Scientist: The target is a MarR family DNA-binding transcriptional regulator from Actinomycetes.

Target sequence: MAPNTAPNTDFIAAAKTNWEKHGWGDAASGMATLTSVVRVAQMMRTRCEQTLAPFGISFARYELLTLLHFTRHGALPMSKISERLQVHPASVTHTVARLERDGLVRRGSSAEDKRVILVSITDQGIALVKAATPELNAVFRNLGLTKDAQEDLYQICSDFRRIAGDF

Starting minibinder: MTVNEQLEAAYQRLQQLAADGEATKKSFKDFRRELEQILEDNEPDSDDPAELEQIVRDYRLLGWVVRMAVFGSSGDDDD

Modelled complex:
Amino acid sequence: MAPNTAPNTDFIAAAKTNWEKHGWGDAASGMATLTSVVRVAQMMRTRCEQTLAPFGISFARYELLTLLHFTRHGALPMSKISERLQVHPASVTHTVARLERDGLVRRGSSAEDKRVILVSITDQGIALVKAATPELNAVFRNLGLTKDAQEDLYQICSDFRRIAGDF
Amino acid sequence: MTVNEQLEAAYQRLQQLAADGEATKKSFKDFRRELEQILEDNEPDSDDPAELEQIVRDYRLLGWVVRMAVFGSSGDDDD
Repeated sequence: MAPNTAPNTDFIAAAKTNWEKHGWGDAASGMATLTSVVRVAQMMRTRCEQTLAPFGISFARYELLTLLHFTRHGALPMSKISERLQVHPASVTHTVARLERDGLVRRGSSAEDKRVILVSITDQGIALVKAATPELNAVFRNLGLTKDAQEDLYQICSDFRRIAGDF
Repeated sequence: MTVNEQLEAAYQRLQQLAADGEATKKSFKDFRRELEQILEDNEPDSDDPAELEQIVRDYRLLGWVVRMAVFGSSGDDDD
């Protein structure tokens, strides 16, 4: 962040101190850690959305387009999209409808089973992914952490996920 | 402004009131109300309404943390 940005009060740190003063010192570090992770996730999400805004897409739309683009034939059944993205089918339906309106994907029936809706990325969709990805990669390259701090955070998160059974 | 930018702006205004020593209990109630209004206005057009609801809940948590920073030792609980 630029050094001439006005500093804000660190309210998470102040809340931690008050947790300690209230007699909950055993839990204060955990409370501050949990809320810090929530805040950092929001900040990272916002950077990604801000980066994608000039391209006219949300991160949800970008994810769907990249899923299709990296799929062998650029196409997937609606149910597979929901499965692969881990989002509710209604959300996929909303996103696909908006992408199709903008010419970025198209829907069609499967030749094998006409009840199956197949979603395919268009050339315009591919072009958008190719234009947006370098800008999003710039965000990934510059999270505002040193290289060592970034690796440490990644490892801490990986350990948490392993212990919790996420993999 | 994207929905995420609207939520962030509301949060920044709350933090500024608190930093200036001007946040009241009403400020925190107004913040929660503003979050709910942003959700109501944007959820019908959202690509992922469930994710938007979770993001709003996360901002409610962060607002509660600011409240605890400002009023935490008083023991006063409006929730």

All structures and outcomes here are predictions from models, untested by experiment.

What does P to E at position 44 do in the binder's second helix?

Colleague: It is predicted to be harmless, with no real gain. P44 only grazes target H94 and R98. E44 adds a backbone hydrogen bond to R98, which apparently counts for little, so the starting design remains the current lead.

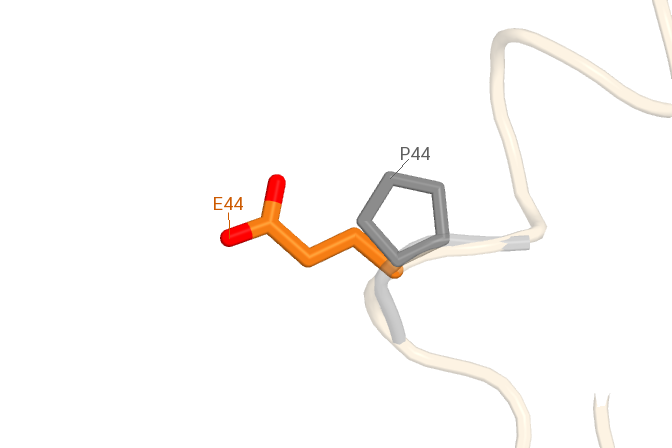
P to E at position 44, with the old side chain gray and the new one orange; target residues, blue elsewhere, are too distant to appear. Each close-up shows one of several predicted models, with close polar atoms joined by dashes; a bond that most other predictions lack is treated as absent in the text.

Scientist: And L to M at position 62, in the third helix?

Colleague: Predicted affinity increases, and this mutant becomes the current lead. L62 rests against target V38 and R39, whereas M62 lies against I12 and R39. Methionine's flexible, unbranched chain may reach further across this hydrophobic patch. Elsewhere, binder N4 meets target R45, while binder E5 and D58 gain hydrogen bonds to target Q50 and Q42, respectively.

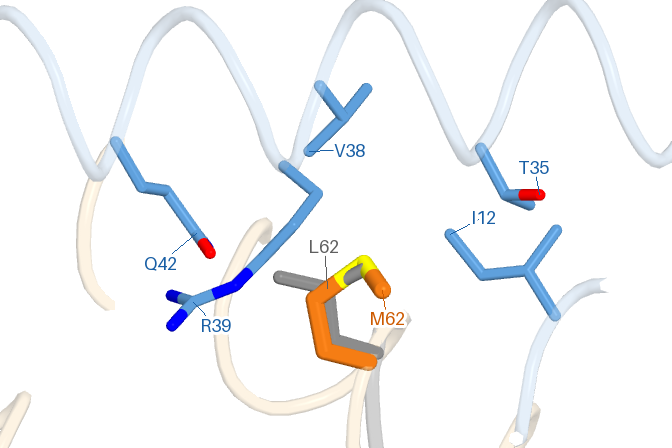
L to M at position 62, with target I12, T35, V38, R39 and Q42.

Scientist: What about N to D at position 4, in the first helix?

Colleague: That is predicted to be tolerated, but it isn't kept. D4 forms a salt bridge with target R45 while sitting near the negative E49, so attraction and repulsion may cancel.

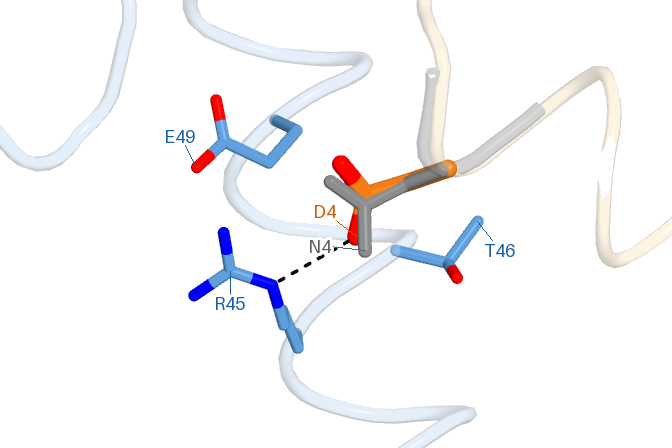
N to D at position 4, with target R45, T46 and E49.

Scientist: Suppose we combine E to R at position 5, E to D at position 8 and D to S at position 47.

Colleague: Predicted affinity decreases sharply, so the current lead stands. In the first helix, R5 loses the hydrogen bond to target Q50, though D8 preserves the salt bridge to R39. In the loop, S47 touches target H94 but gives up salt bridges to R61 and R98 and a hydrogen bond to S58. Binder D45 also loses its bridge to R98. Lost charge pairing is a plausible cause, though no substitution is isolated here.

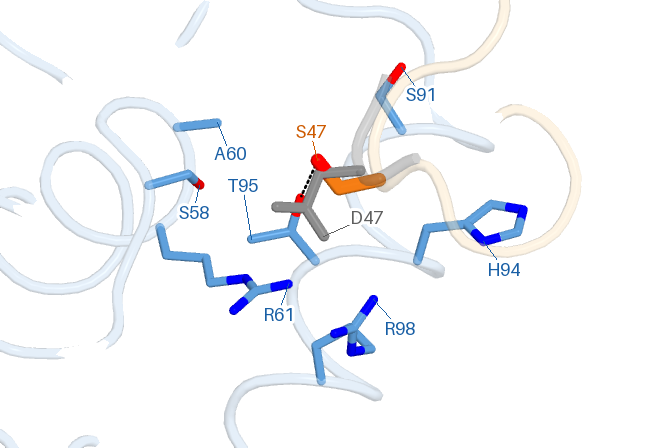
D to S at position 47, with nearby target residues including S58, R61, H94 and R98.

Scientist: How does D to T at position 47 fare alone?

Colleague: It is expected to hurt, and D47 stays. Threonine sits against target H94 and T95 but cannot replace the salt bridges to R61 and R98. Together with the serine mutant, this suggests that those arginines favor a negative partner.

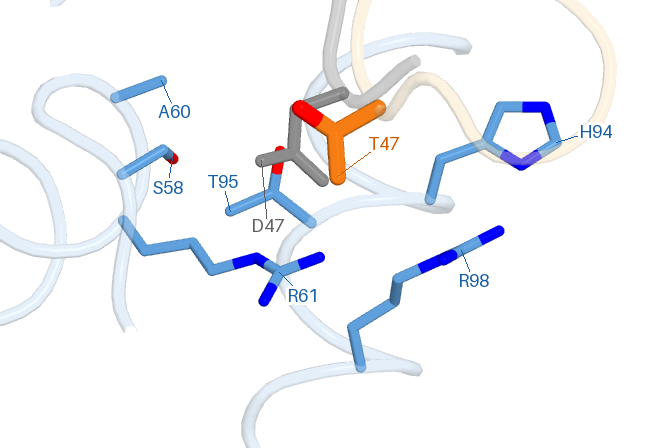
D to T at position 47, with target residues including R61, H94, T95 and R98.

Scientist: What happens with S to P at position 73, in the loop after the third helix?

Colleague: This substitution is predicted to be advantageous and joins the current lead. Serine hardly reaches target N18, while proline nestles against N18, W19, H22 and W24. Its ring probably offers these aromatic side chains a good nonpolar surface, and it may stiffen the loop. Binder M62 also picks up target V38.

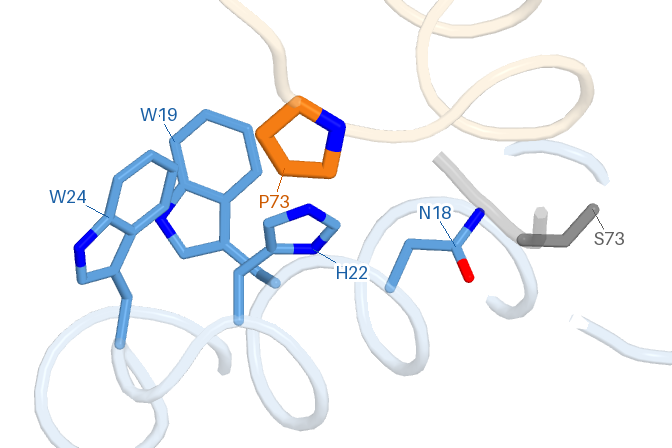
S to P at position 73, with the old binder laid onto the new pose beside target N18, W19, H22 and W24.

Scientist: And S to A at position 46, in the loop after the second helix?

Colleague: Predicted affinity holds about level, so S46 stays. Both residues make a backbone hydrogen bond to target H94, suggesting that the hydroxyl is dispensable. Binder E5 loses its hydrogen bond to target Q50 at no evident cost.

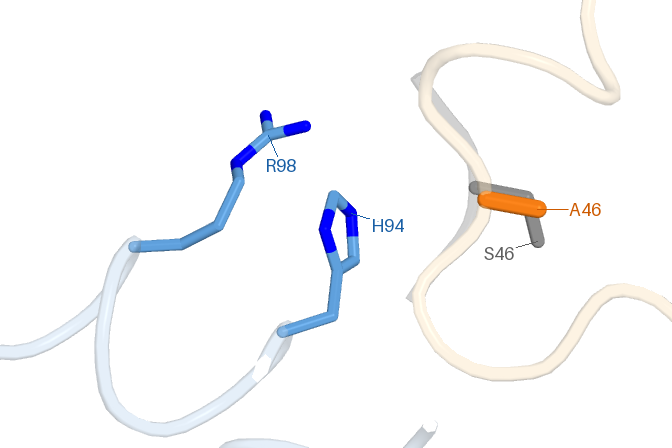
S to A at position 46, with target H94 and R98.

Scientist: What of M to A at position 68, in the third helix?

Colleague: It is predicted to be harmless, leaving the current lead unchanged. Alanine gives up contact with target W19 but keeps the backbone hydrogen bond to N18. The long side chain seems to contribute little.

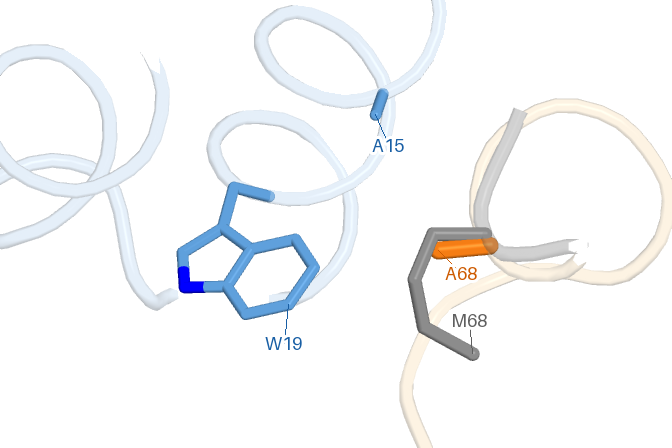
M to A at position 68, with target A15 and W19.

Scientist: Take N to Q at position 4, V to L at position 65 and A to D at position 69 together.

Colleague: That mutant is predicted to be very damaging and is set aside. Q4 adds contacts with target R45 and T46, but in the third helix L65 loses target I12, and D69 loses A15 and the backbone hydrogen bond to N18. Binder M62, M68 and P73 also lose interactions. Putting a charge against the nonpolar target F11 and A14 is probably costly, although the substitutions' effects can't be separated.

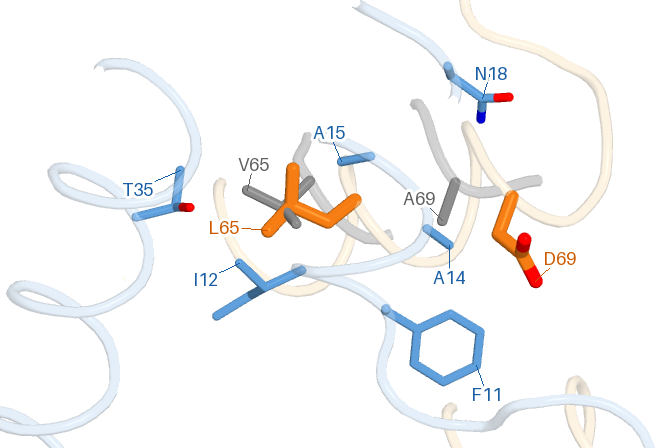
A to D at position 69 and V to L at position 65, with target F11, I12, A14, A15, N18 and T35.

Scientist: How about E to Q at position 8, M to Q at position 68 and A to I at position 69?

Colleague: Predicted affinity decreases steeply, and none is kept. Q8 has a hydrogen bond to target R39 in place of the salt bridge. I69 still meets target F11, A14 and A15, but both it and Q68 lack the backbone hydrogen bonds to N18. A residue larger than alanine at 69 may prop the helix away. That would fit the aspartate mutant too, though neither isolates the position.

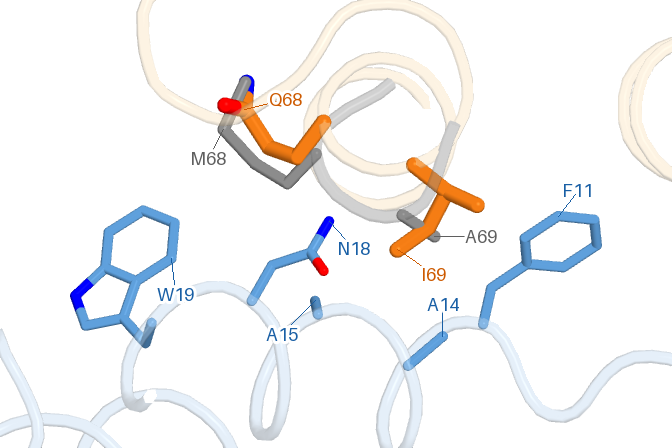
A to I at position 69 and M to Q at position 68, with target F11, A14, A15, N18 and W19.

Scientist: What does E to K at position 22 do?

Colleague: The charge reversal is predicted to be tolerated, without earning a place in the current lead. Neither residue has a lasting target contact from this loop, which probably explains the indifference.

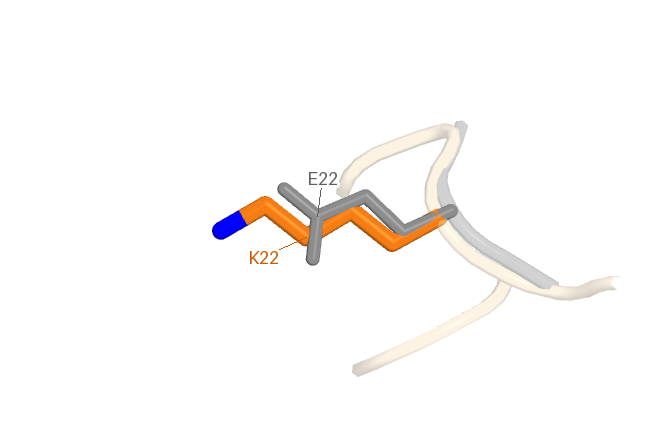
E to K at position 22, with no target residue near enough to draw.

Scientist: Consider E to L at position 8, A to S at position 18 and D to K at position 45.

Colleague: The combination is expected to hurt badly and is dropped. The mutant can't be placed reliably on the target, so only the old contacts offer clues. E8 pairs with target R39, A18 in the first helix touches target F11, and D45 in the second pairs with target R98. Leucine cannot form a salt bridge, serine adds polarity, and lysine could repel arginine. Any of these might contribute.

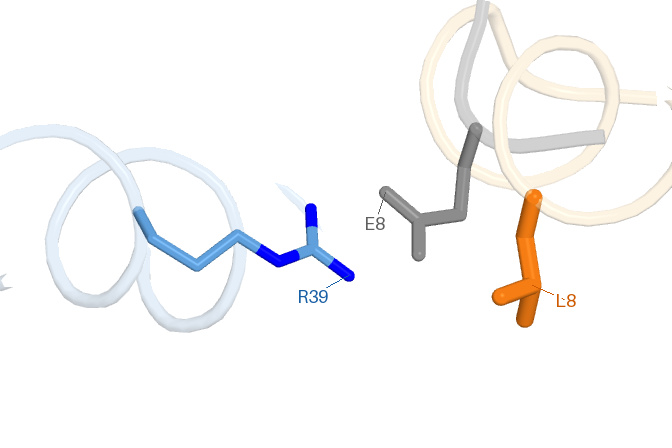
E to L at position 8, with the mutant laid onto the earlier design's pose beside target R39.

Scientist: And M to K at position 62?

Colleague: It is predicted to be severely harmful, so M62 remains. Lysine loses target I12 and V38 and lies against R39 and Q42, bringing like charges together. Binder E5 also parts from target Q50. Leucine and methionine both fare much better, which suggests that this site needs a nonpolar side chain.

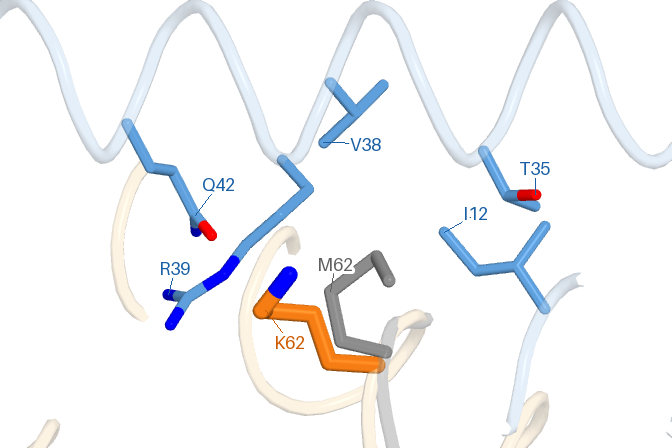
M to K at position 62, with target I12, T35, V38, R39 and Q42.

Scientist: What comes of N to Q at position 4, E to Q at position 51 and D to Y at position 58?

Colleague: Predicted affinity decreases, and the current lead holds. Q4 adds contact with target T46. In the third helix, Q51 forfeits the salt bridge to target R45, while Y58 retains the contacts with V38 and Q42. Binder M62 slips off target V38. The missing bridge is a reasonable suspect, but it isn't examined alone.

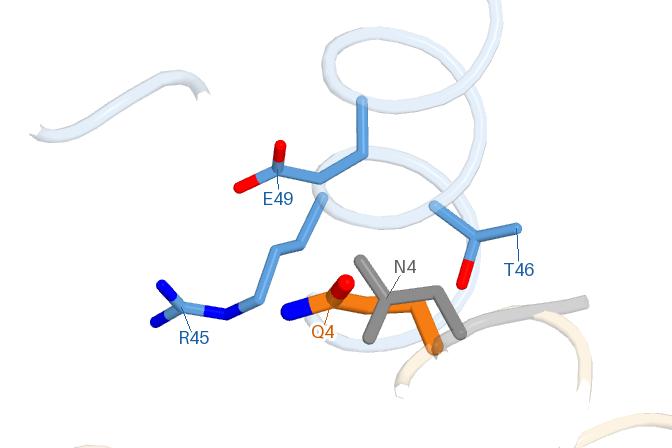
N to Q at position 4, with target R45, T46 and E49.

Scientist: And N to D at position 4, W to Y at position 64 and M to A at position 68?

Colleague: Together they are predicted to be helpful, and all three enter the current lead. D4 bridges to target R45, still close to E49. In the third helix, Y64 keeps the aromatic contact with target W19 but loses M31, and A68 keeps only its backbone hydrogen bond to N18. Binder D47 gains contact with target T95 while losing its hydrogen bond to S58 and its close fit against R61. D4 and A68 each change little alone, which points to Y64 or a joint effect, but the contacts don't clearly explain the gain.

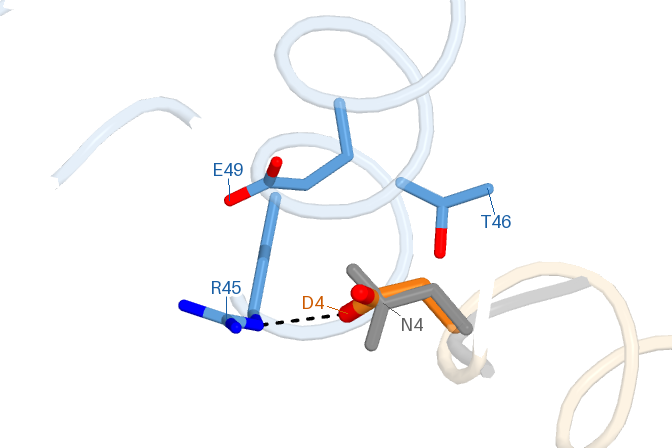
N to D at position 4, shown beside target R45, T46 and E49.

Scientist: Which design is best overall?

Colleague: That mutant, which carries D4, M62, Y64, A68 and P73. Its predicted affinity is far above the starting design's, and its interface is modelled with confidence.

Final sequence: MTVDEQLEAAYQRLQQLAADGEATKKSFKDFRRELEQILEDNEPDSDDPAELEQIVRDYRLMGYVVRAAVFGPSGDDDD

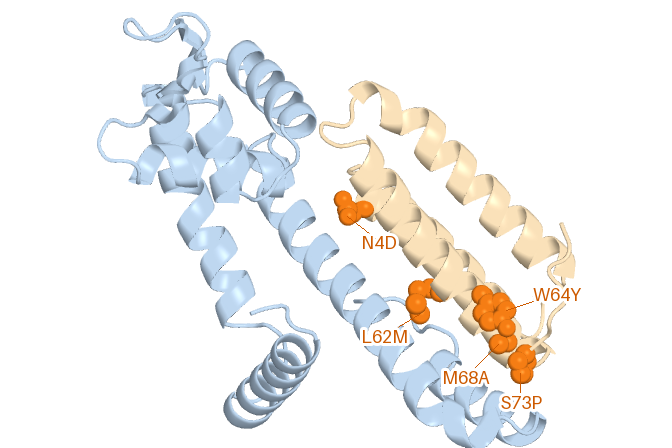
The final complex, with the target pale blue, the binder pale orange and side chains that differ from the start as orange spheres.

Scientist: So what does this target want from a binder?

Colleague: The predictions favor a nonpolar face on the third helix: flexible M62 against target I12, V38 and R39, V65 against I12 and T35, an aromatic residue at 64 beside W19, and small A69 against F11, A14 and A15. Just beyond, proline at 73 suits the target's W19, H22 and W24.

Around that face, they favor acidic residues opposite the target's arginines. The clearest case is binder D47 with R61 and R98, while E8 with R39 and E51 with R45 draw support only from combined substitutions. Binder positions 22, 44, 46 and 68 have some latitude. The things to avoid are a positive charge at 62, a neutral residue at 47 and, less certainly, bulk or charge at 69.